Scientist: The target is a MafI family immunity protein from Microbulbifer: MSTINMEYLIKEGRELLQNLEDLASSYHVKSDMHEKLSWETVGIGGMLSQLVSGSELTYSLISSNLEKEWGQELVDSHPDLFKRVYRFRDAYYRAKNT

The starting binder is an antibody Fv, numbered sequentially along each chain: VH: DVQLKQSGPGLVQPSQSLSITCTVSGFSLTLAWDHWVRQSPGKGLEWLGVILQFGSVTYNAAFISRLTISKDNSKSQVFFKMNSLQANDTGIYYCGRLDVDDEMMYWGQGTSVTVSS VL: DIQMTQTTSSLSASLGDRVTISCRASQDVKNNVNWYQQKPDGTVKLLIYYTSELQSGVPSRFSGSGSGTDYSLTISNLEQEDIATYFCQQLASKSFTFGGGTKLEIK

Structure prediction before any mutation:
């Protein structure tokens, strides 16, 4: 049985794009934290685009090591958002294998 | 019908700044990101950066120290500013709008930039 | 940075031919490859995203394929309007590098 709800996953992806940009805006535009959050947003956008188009799913342009990409400071400061991003990426990869 | 119209000066003196405005018309209310790309005789096509829907930016690391991208969503305008131009910055600069949901990409007409030496 | 190599800089073919343009990445890009067409007048458009997905409005004679480090764009039934330079681009790393381009000419 598939446990993946595509409409839910697409909705979560759109919300994550907004929430990641909102968080990025709390950091100076050229800061390391802004850069990390903006690149995460770009990566989520690539995954979202593949989900919406119904195309053959592939990996996003962004590395699979999410903790390394975020770094400890960002993970510790925003554990709930980190968890949501991790779960979304995990669900995307499982949809790819279904 | 989505159109991107670019404006800005074509001739720039060395060490001066380049400013280009990309004005978007006909675009829907979906999420849109605006990329910047240039094409030069010596380096071909180079990705410069992207500004996201609400103003978050990321840049090619090679350009981050002298490039600023900003936008005004109420005017449907995207602004590109690059400082300290040299002769090897001569080329054609493009803005491109991506509809995030469906991968539709629309390109501006290009801005030909010559840096006189 | 990931380098994208189009070893063929120029390619001649006849109308109606099937043409394949190759692009090689310096490392696995996991199908994160786009293809662009640049007309002689400088007009640029996206043809293919994510290796094989046709952008809306692109003729079905264009197709993309590949995996790992090896990718290709195929034009079946070549038409006069396909005279252009074709670029691949990787989107697997933060530099989003392009190939050097392959100029397609009709003989």
């Amino acid at each position: 049985m598939s446990t993946i709800n595509m409409e839910y996953l697409i909705k979560e992806g759109r919300e994550l794009l907004q929430n990641l940009e909102d968080l990025a805006s709390s950091y100076h535009v050229k800061s390391d934290m802004h850069e990390k959050l903006s690149w995460e947003t770009v990566g989520i956008g690539g995954m979202l685009s593949q989900l919406v188009s119904g195309s053959e799913l592939t990996y996003s342009l962004i590395s699979s090591n999410l903790e390394k990409e975020w770094g400890q400071e960002l993970v510790d400061s925003h554990p709930d958002l980190f968890k949501r991003v991790y779960r979304f990426r995990d669900a995307y990869y499982r949809a790819k294998n279904t | 019908d989505v159109q991107l119209k670019q404006s800005g000066p074509g001739l720039v003196q060395p060490s001066q700044s380049l400013s280009i405005t990309c004005t978007v018309s006909g675009f829907s209310l979906t999420l849109a990101w605006d990329h910047w790309v240039r094409q030069s005789p010596g380096k071909g096509l180079e990705w410069l950066g992207v500004i996201l829907q609400f103003g978050s930016v990321t840049y090619n690391a090679a350009f981050i120290s002298r490039l600023t991208i900003s936008k005004d969503n109420s005017k449907s305008q995207v602004f590109f500013k690059m400082n300290s131009l040299q002769a090897n910055d001569t080329g054609i600069y493009y803005c491109g709008r991506l509809d995030v949901d469906d991968e539709m990409m629309y390109w501006g007409q290009g801005t030909s930039v010559t840096v006189s030496s | 940075d990931i380098q994208m190599t189009q070893t063929t800089s120029s390619l001649s073919a006849s109308l109606g031919d099937r043409v394949t343009i190759s692009c090689r990445a310096s490392q696995d890009v996991k199908n994160n490859v786009n293809w662009y067409q640049q007309k002689p007048d400088g007009t640029v458009k996206l043809l293919i995203y994510y290796t094989s997905e046709l952008q809306s409005g692109v003729p079905s004679r264009f197709s993309g394929s590949g995996s790992g480090t090896d990718y290709s764009l195929t034009i079946s039934n070549l038409e006069q309007e396909d005279i252009a330079t074709y670029f691949c681009q990787q989107l697997a790393s933060k530099s989003f590098t392009f190939g050097g381009g392959t100029k397609l000419e009709i003989k």

How does it sit?

Colleague: All structures and outcomes here are computed, not measured. Heavy-chain CDR-H2 lies against target Glu21, Ser38 and Trp39, and heavy-chain Trp33 covers target Thr41, Val42 and Gly45. CDR-H3 reaches target Arg14 and Ser49. Light-chain Tyr50 meets target Gly46 and Gln50, while light-chain Lys94 and Phe96 flank target Trp39.

Scientist: If we introduce heavy-chain E103Q + light-chain K30S, should we expect the binder to improve?

Colleague: Yes, improvement is expected, and this becomes the running best. Heavy-chain Gln103 keeps glutamate's hydrogen bond to target Ser49, which needs no charge. Light-chain Ser30 grazes target Thr58, as lysine does, and also Ser60. Shedding charges beside neutral residues may help, but neither change is isolated.

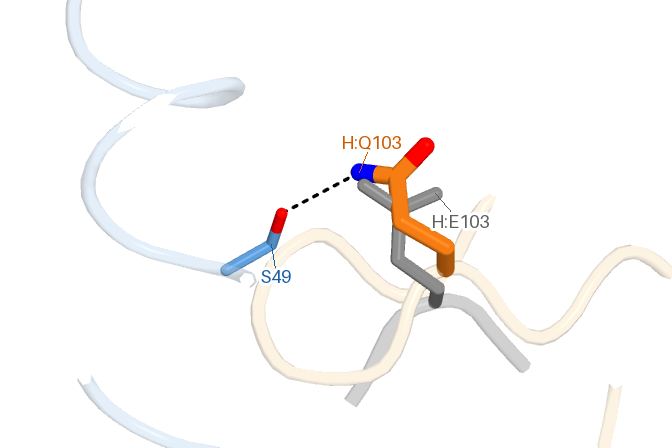
Heavy-chain E103Q beside target Ser49, with the old side chain gray, the new one orange and the target blue. Each close-up shows one of several predicted models, with close polar atoms joined by dashes; the text follows the consensus of the predictions, so the two can differ.

Scientist: Would heavy-chain F54R help or hurt the interaction?

Colleague: It is predicted to help, so it carries forward. Phenylalanine lies against target Glu21. Arginine keeps that contact and the backbone hydrogen bond, reaches target Gln18 and forms a salt bridge with Asp22. A positive charge suits this acidic patch, though that doesn't establish the bridge as the cause.

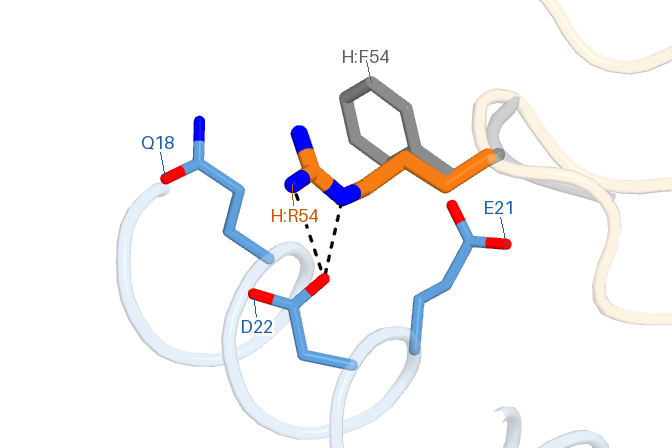
Heavy-chain F54R with target Gln18, Glu21 and Asp22.

Scientist: Is heavy-chain L52M + R54I expected to increase affinity?

Colleague: No, little change is expected, so the running best stands. Methionine keeps leucine's contacts with target Glu21, Thr41 and Val42 and adds Ser38. Isoleucine loses the salt bridge but retains the backbone bond to Glu21. Either both changes are tolerated or they offset each other.

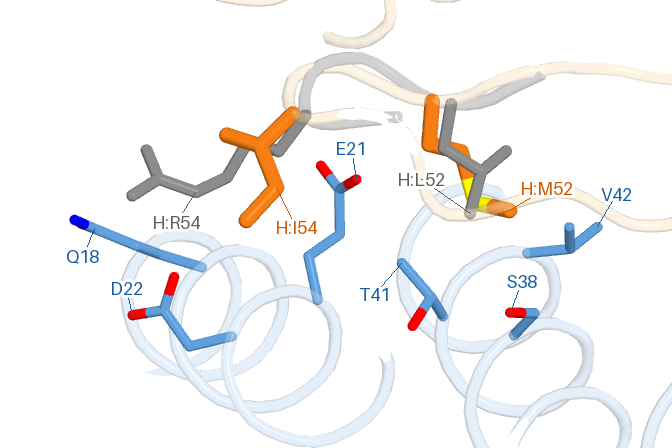
Heavy-chain L52M + R54I with target Glu21, Asp22, Ser38, Thr41 and Val42.

Scientist: Should we expect an improvement from heavy-chain V100T + light-chain K94L?

Colleague: No, expect a steep decline. In the running best, heavy-chain Val100 touches target Gly45 and light-chain Lys94 rests against Trp39. The mutant cannot be placed reliably on the target, so there are no new contacts to explain the loss.

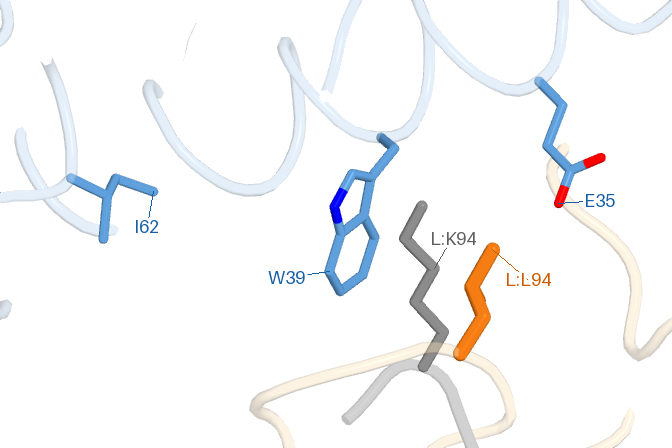
Light-chain K94L with target Glu35, Trp39 and Ile62.

Scientist: Would heavy-chain V100I + light-chain Y50N help or hurt?

Colleague: Help, by prediction, making this the running best. Heavy-chain Ile100 leaves target Gly45 and only brushes Leu17. At light-chain position 50, tyrosine's contacts with target Gly46, Gln50 and Tyr59 give way to asparagine's hydrogen bonds with Ser49 and Ser55. Light-chain Asn32 also gains a bond to the backbone of target Thr58. A small amide plausibly suits this serine-rich surface, though the changes share the credit.

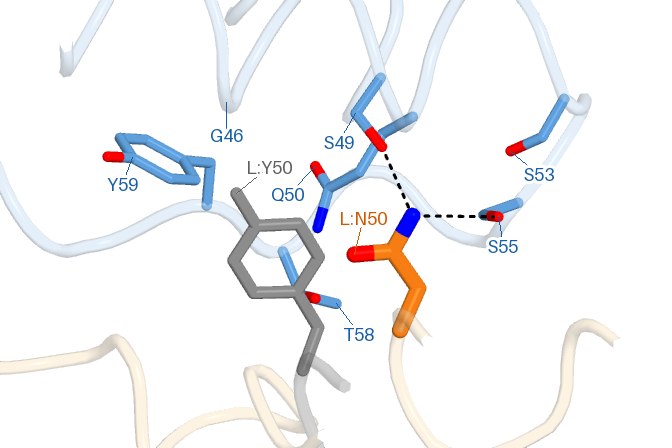
Light-chain Y50N with target Gly46, Ser49, Gln50, Ser55 and Tyr59.

Scientist: Is heavy-chain Q53K + S56Y expected to raise affinity?

Colleague: No, a large decrease is expected. Heavy-chain Gln53 and Ser56 both hydrogen-bond to target Glu21. Lysine hardly reaches it, tyrosine lies instead among target Ala24, His34, Leu37, Ser38 and Thr41, and heavy-chain Gly55 loses its Glu21 bond too. The bulky ring may pry the loop off that glutamate.

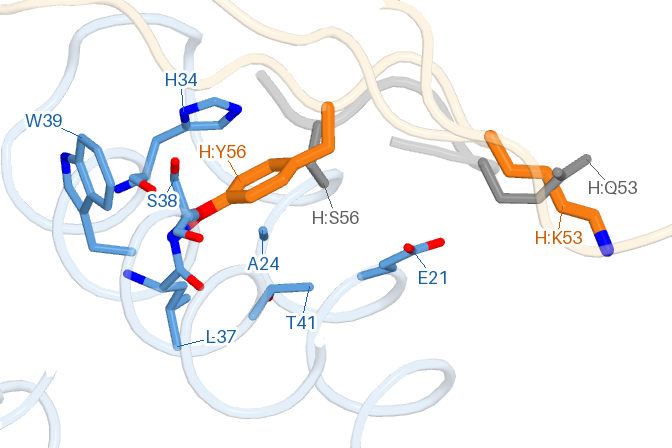
Heavy-chain Q53K + S56Y with target Glu21, Ala24, His34, Leu37, Ser38 and Thr41.

Scientist: If we introduce light-chain Y49L, should the binder improve?

Colleague: No, expect no meaningful change. This framework tyrosine leans on target Ser53, whereas leucine just skims Ser49 and Ser53. Light-chain Glu53 also loses its hydrogen bond to target Ser55, so these contacts seem dispensable.

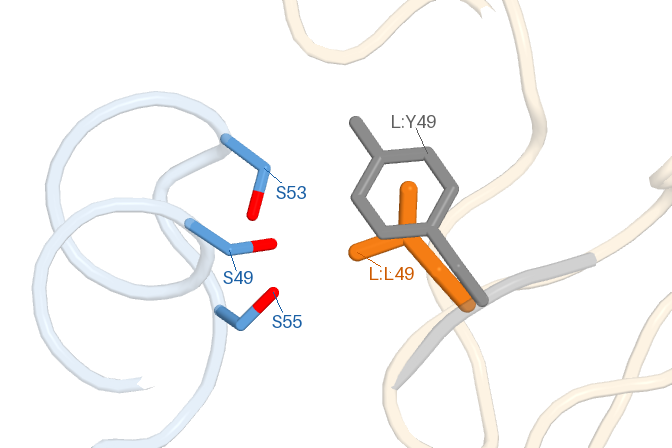
Light-chain Y49L with target Ser49, Ser53 and Ser55.

Scientist: Would heavy-chain R54T help or hurt?

Colleague: Neither, really, in the prediction. Threonine gives up arginine's bonds to target Gln18 and Asp22, but keeps the backbone bond to Glu21 and adds one from its hydroxyl. The salt bridge therefore looks replaceable.

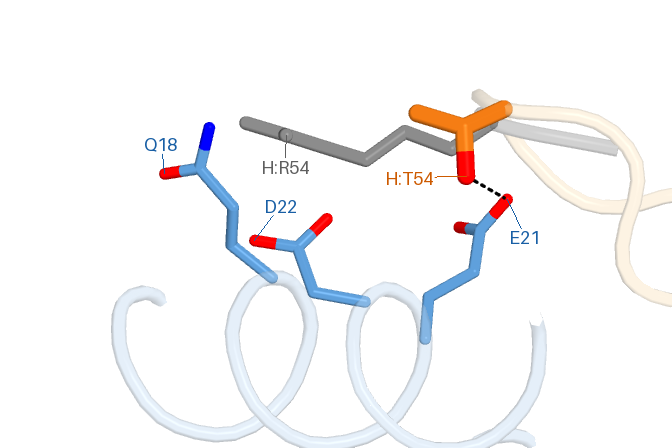
Heavy-chain R54T with target Gln18, Glu21 and Asp22.

Scientist: Is heavy-chain W33T + V57L expected to increase affinity?

Colleague: No, a sharp drop is expected. Tryptophan spans target Leu17, Thr41, Val42 and Gly45, while threonine makes no lasting contact. Leucine preserves valine's contacts with target Val29 and His34 and adds a backbone bond to Ser38. The likelier culprit is the lost ring, since glycine's lack of a side chain leaves room for a broad, flat partner.

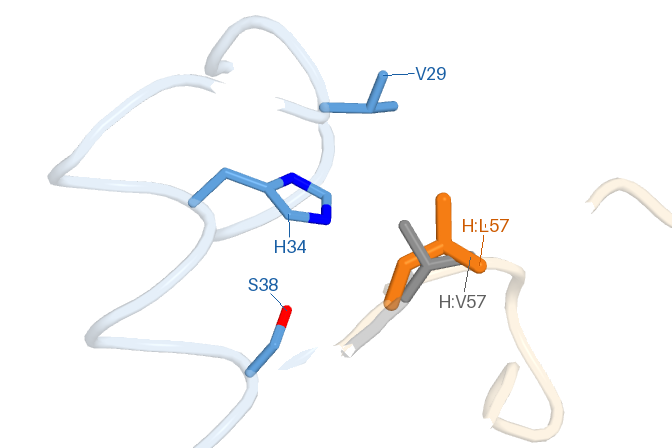
Heavy-chain V57L with target Val29, His34 and Ser38.

Scientist: Should we expect heavy-chain L52K + light-chain K94W to improve the binder?

Colleague: No, expect a large decline. Heavy-chain Lys52 still meets target Glu21 and Thr41 but loses Val42. Light-chain Trp94 stays against target Trp39 and trades Leu61 for Glu35. Each gives up a hydrophobic contact, and either could be responsible.

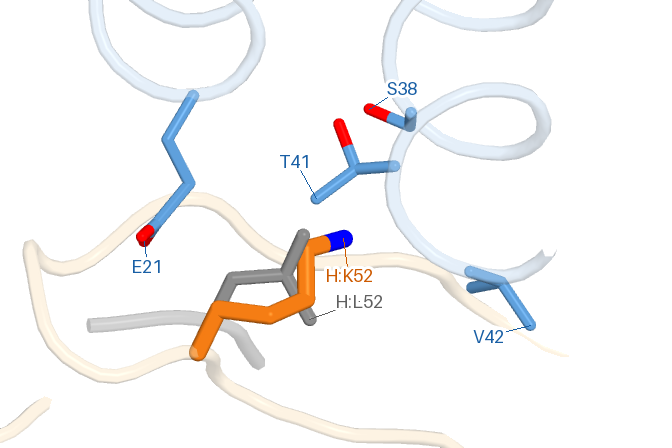
Heavy-chain L52K with target Glu21, Ser38, Thr41 and Val42.

Scientist: Would heavy-chain L52I + light-chain S93N help or hurt?

Colleague: It is predicted to hurt. Heavy-chain Ile52 keeps target Glu21 and Thr41 but misses Val42, and light-chain Asn93 loses serine's faint touch on Leu61. Leucine and methionine both reach Val42, so isoleucine's branching near the backbone may fit poorly, although the light-chain change could contribute.

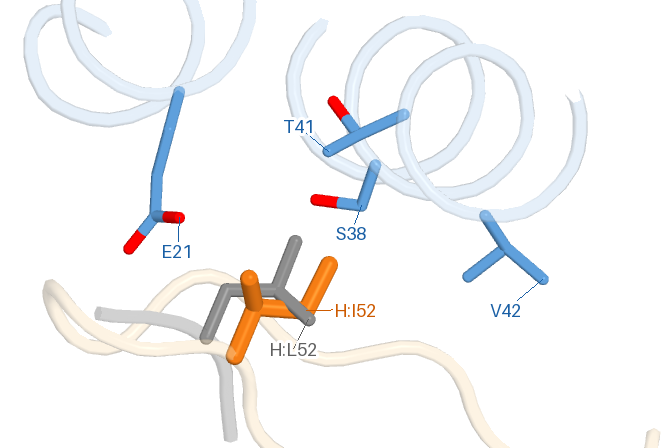
Heavy-chain L52I with target Glu21, Ser38, Thr41 and Val42.

Scientist: Is heavy-chain R54Y + light-chain E53N expected to increase affinity?

Colleague: No, it is expected to stay about level. Heavy-chain Tyr54 loses target Gln18 and Asp22 but holds the backbone bond to Glu21. Light-chain Asn53 makes less contact than glutamate while still hydrogen-bonding to target Ser55. The contacts don't explain why tyrosine seems acceptable where the similar phenylalanine trails arginine.

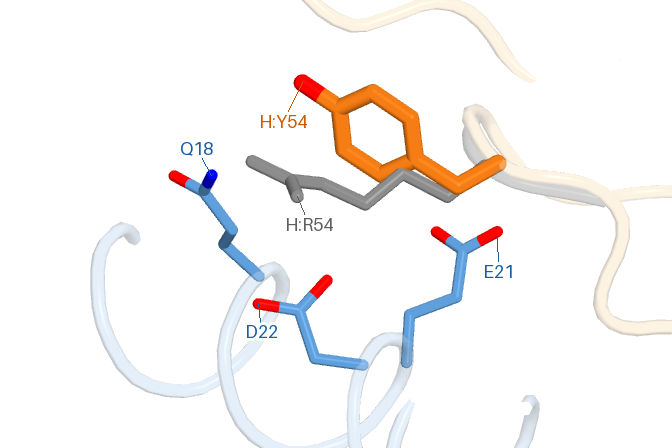
Heavy-chain R54Y with target Gln18, Glu21 and Asp22.

Scientist: If we introduce heavy-chain L52P + S56R, should we expect improvement?

Colleague: No, expect a severe decline. Proline loses leucine's contacts with target Thr41 and Val42. Arginine abandons serine's bonds to target Glu21 for Ser25, Val29 and His34, and heavy-chain Gln53 and Gly55 release Glu21 too. Proline's rigid backbone or arginine's bulk probably distorts the loop.

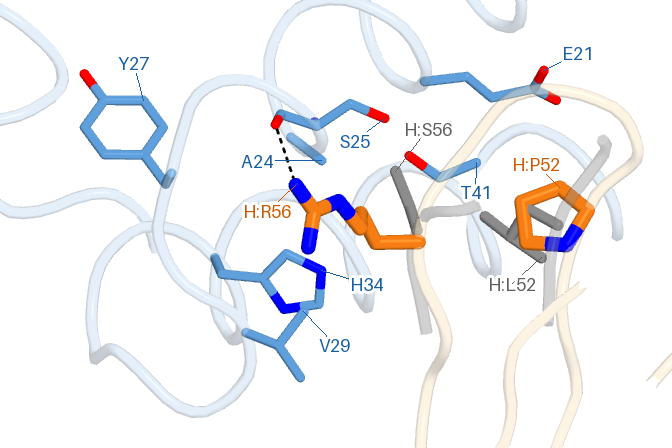
Heavy-chain L52P + S56R with target Glu21, Ser25, Val29, His34 and Thr41.

Scientist: Would heavy-chain D101E + light-chain K94S help or hurt?

Colleague: Hurt, according to the prediction. Heavy-chain Glu101 keeps aspartate's salt bridge to target Arg14 and adds contact with Val52. Light-chain Ser94 retains target Trp39 but loses Leu61, and light-chain CDR-L1 loses bonds to target Thr58 and Ser60. That points tentatively to the missing lysine.

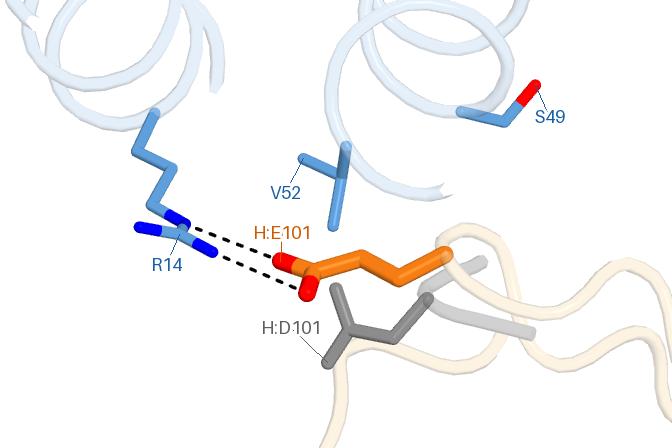
Heavy-chain D101E with target Arg14, Ser49 and Val52, the old binder laid onto the new pose.

Scientist: Is heavy-chain T58V expected to raise affinity?

Colleague: No, no real change is expected. Valine has nearly threonine's shape and nestles against the same target residues, Ser38 and Trp39. The hydroxyl appears unnecessary.

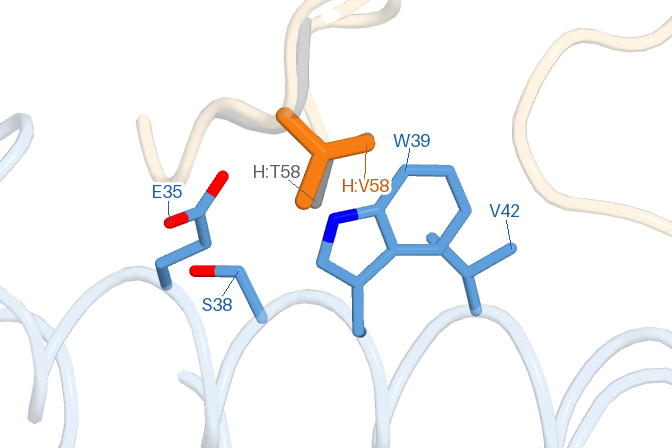
Heavy-chain T58V with target Glu35, Ser38, Trp39 and Val42.

Scientist: Should we expect heavy-chain R54K + light-chain K94L to improve the binder?

Colleague: No, expect a large decline. Heavy-chain Lys54 reproduces arginine's contacts, salt bridge included. Light-chain Leu94 touches target Trp39 but not Leu61, and heavy-chain Trp47 loses Trp39. Since heavy-chain position 54 tolerates so much, suspicion falls on K94L. Lysine's long, flexible side chain may fit here in a way the substitutes cannot.

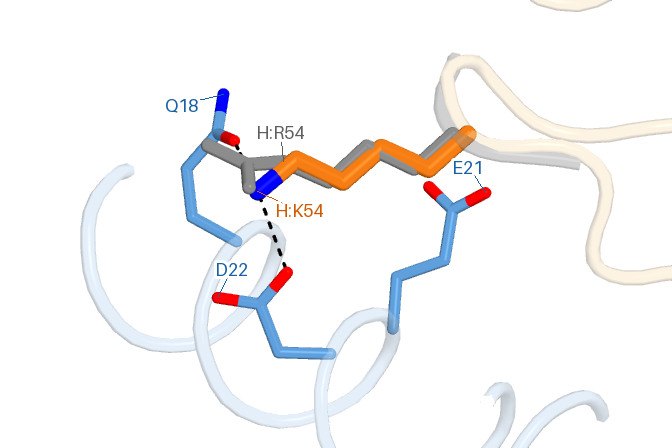
Heavy-chain R54K with target Gln18, Glu21 and Asp22.

Scientist: Would heavy-chain V57I + light-chain F96Y help or hurt?

Colleague: Neither is predicted. Heavy-chain Ile57 stays against target Val29, its backbone bond moving from His34 to Ser38. Light-chain Tyr96 keeps target Trp39 but loses Leu61, so losing a Leu61 contact is not always costly.

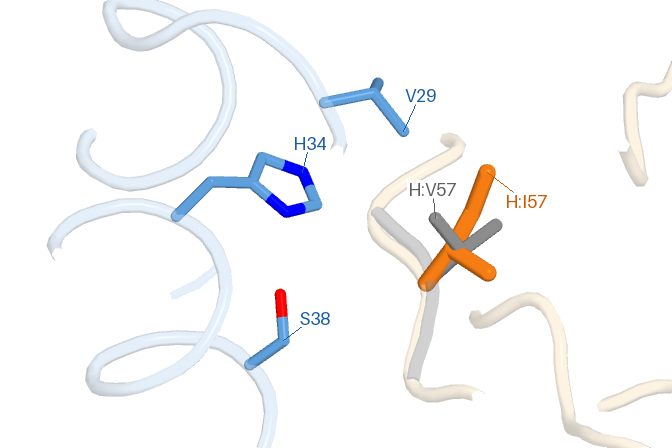
Heavy-chain V57I with target Val29, His34 and Ser38.

Scientist: Is heavy-chain Q53A + light-chain E53N expected to increase affinity?

Colleague: No, it is expected to remain much the same. Heavy-chain position 53 binds target Glu21 through its backbone, which alanine supplies as well as glutamine does. Light-chain Asn53 again loses contact with target Ser53 but keeps the hydrogen bond to Ser55.

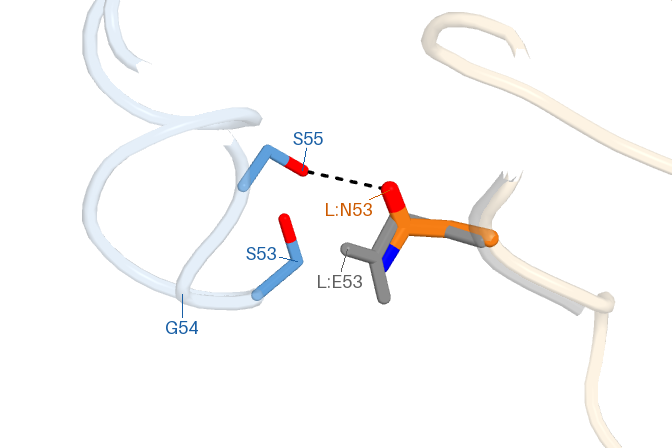
Light-chain E53N with target Ser53, Gly54 and Ser55.

Scientist: Which design comes out best overall?

Colleague: The one carrying heavy-chain F54R + V100I + E103Q and light-chain K30S + Y50N. It is predicted to bind far better than the start, with a confidently modelled interface: VH: DVQLKQSGPGLVQPSQSLSITCTVSGFSLTLAWDHWVRQSPGKGLEWLGVILQRGSVTYNAAFISRLTISKDNSKSQVFFKMNSLQANDTGIYYCGRLDIDDQMMYWGQGTSVTVSS VL: DIQMTQTTSSLSASLGDRVTISCRASQDVSNNVNWYQQKPDGTVKLLIYNTSELQSGVPSRFSGSGSGTDYSLTISNLEQEDIATYFCQQLASKSFTFGGGTKLEIK

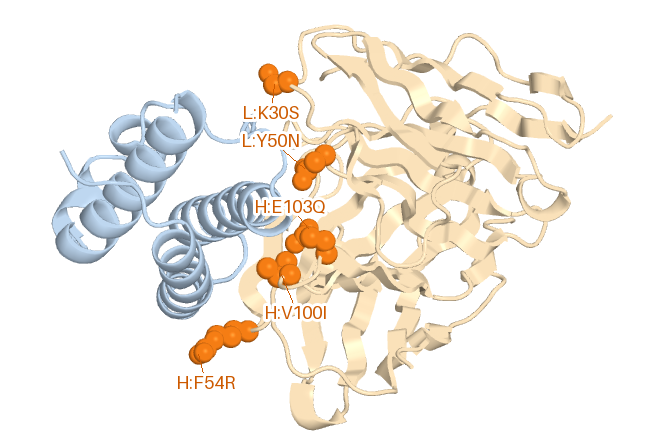
The final complex, with the target pale blue, the binder pale orange and the side chains that differ from the start as orange spheres.

Scientist: So what does this target want from a binder?

Colleague: The predictions favor a heavy-chain CDR-H2 that cradles target Glu21 through the backbone of positions 53 to 56, with a small serine at 56. Heavy-chain position 54 does better with arginine than phenylalanine, but threonine serves about as well.

Beside that polar anchor, they favor heavy-chain Trp33 over target Leu17, Thr41, Val42 and Gly45, and leucine, or perhaps methionine, at heavy-chain 52 to reach Val42. Target Trp39 is surrounded by heavy-chain Trp47, a threonine or valine at heavy-chain 58, light-chain Lys94 and an aromatic ring at light-chain 96. Heavy-chain Asp101 pairs with target Arg14. Around target Ser49 to Ser60, the favored designs use neutral polar residues: heavy-chain Gln103 and light-chain Ser30 and Asn50.

The predictions argue against bulk at heavy-chain 56, shrinking heavy-chain Trp33, putting lysine, proline or isoleucine at heavy-chain 52, and replacing light-chain Lys94. Each of those warnings rests on paired changes, so the blame is inferred, most consistently for Lys94.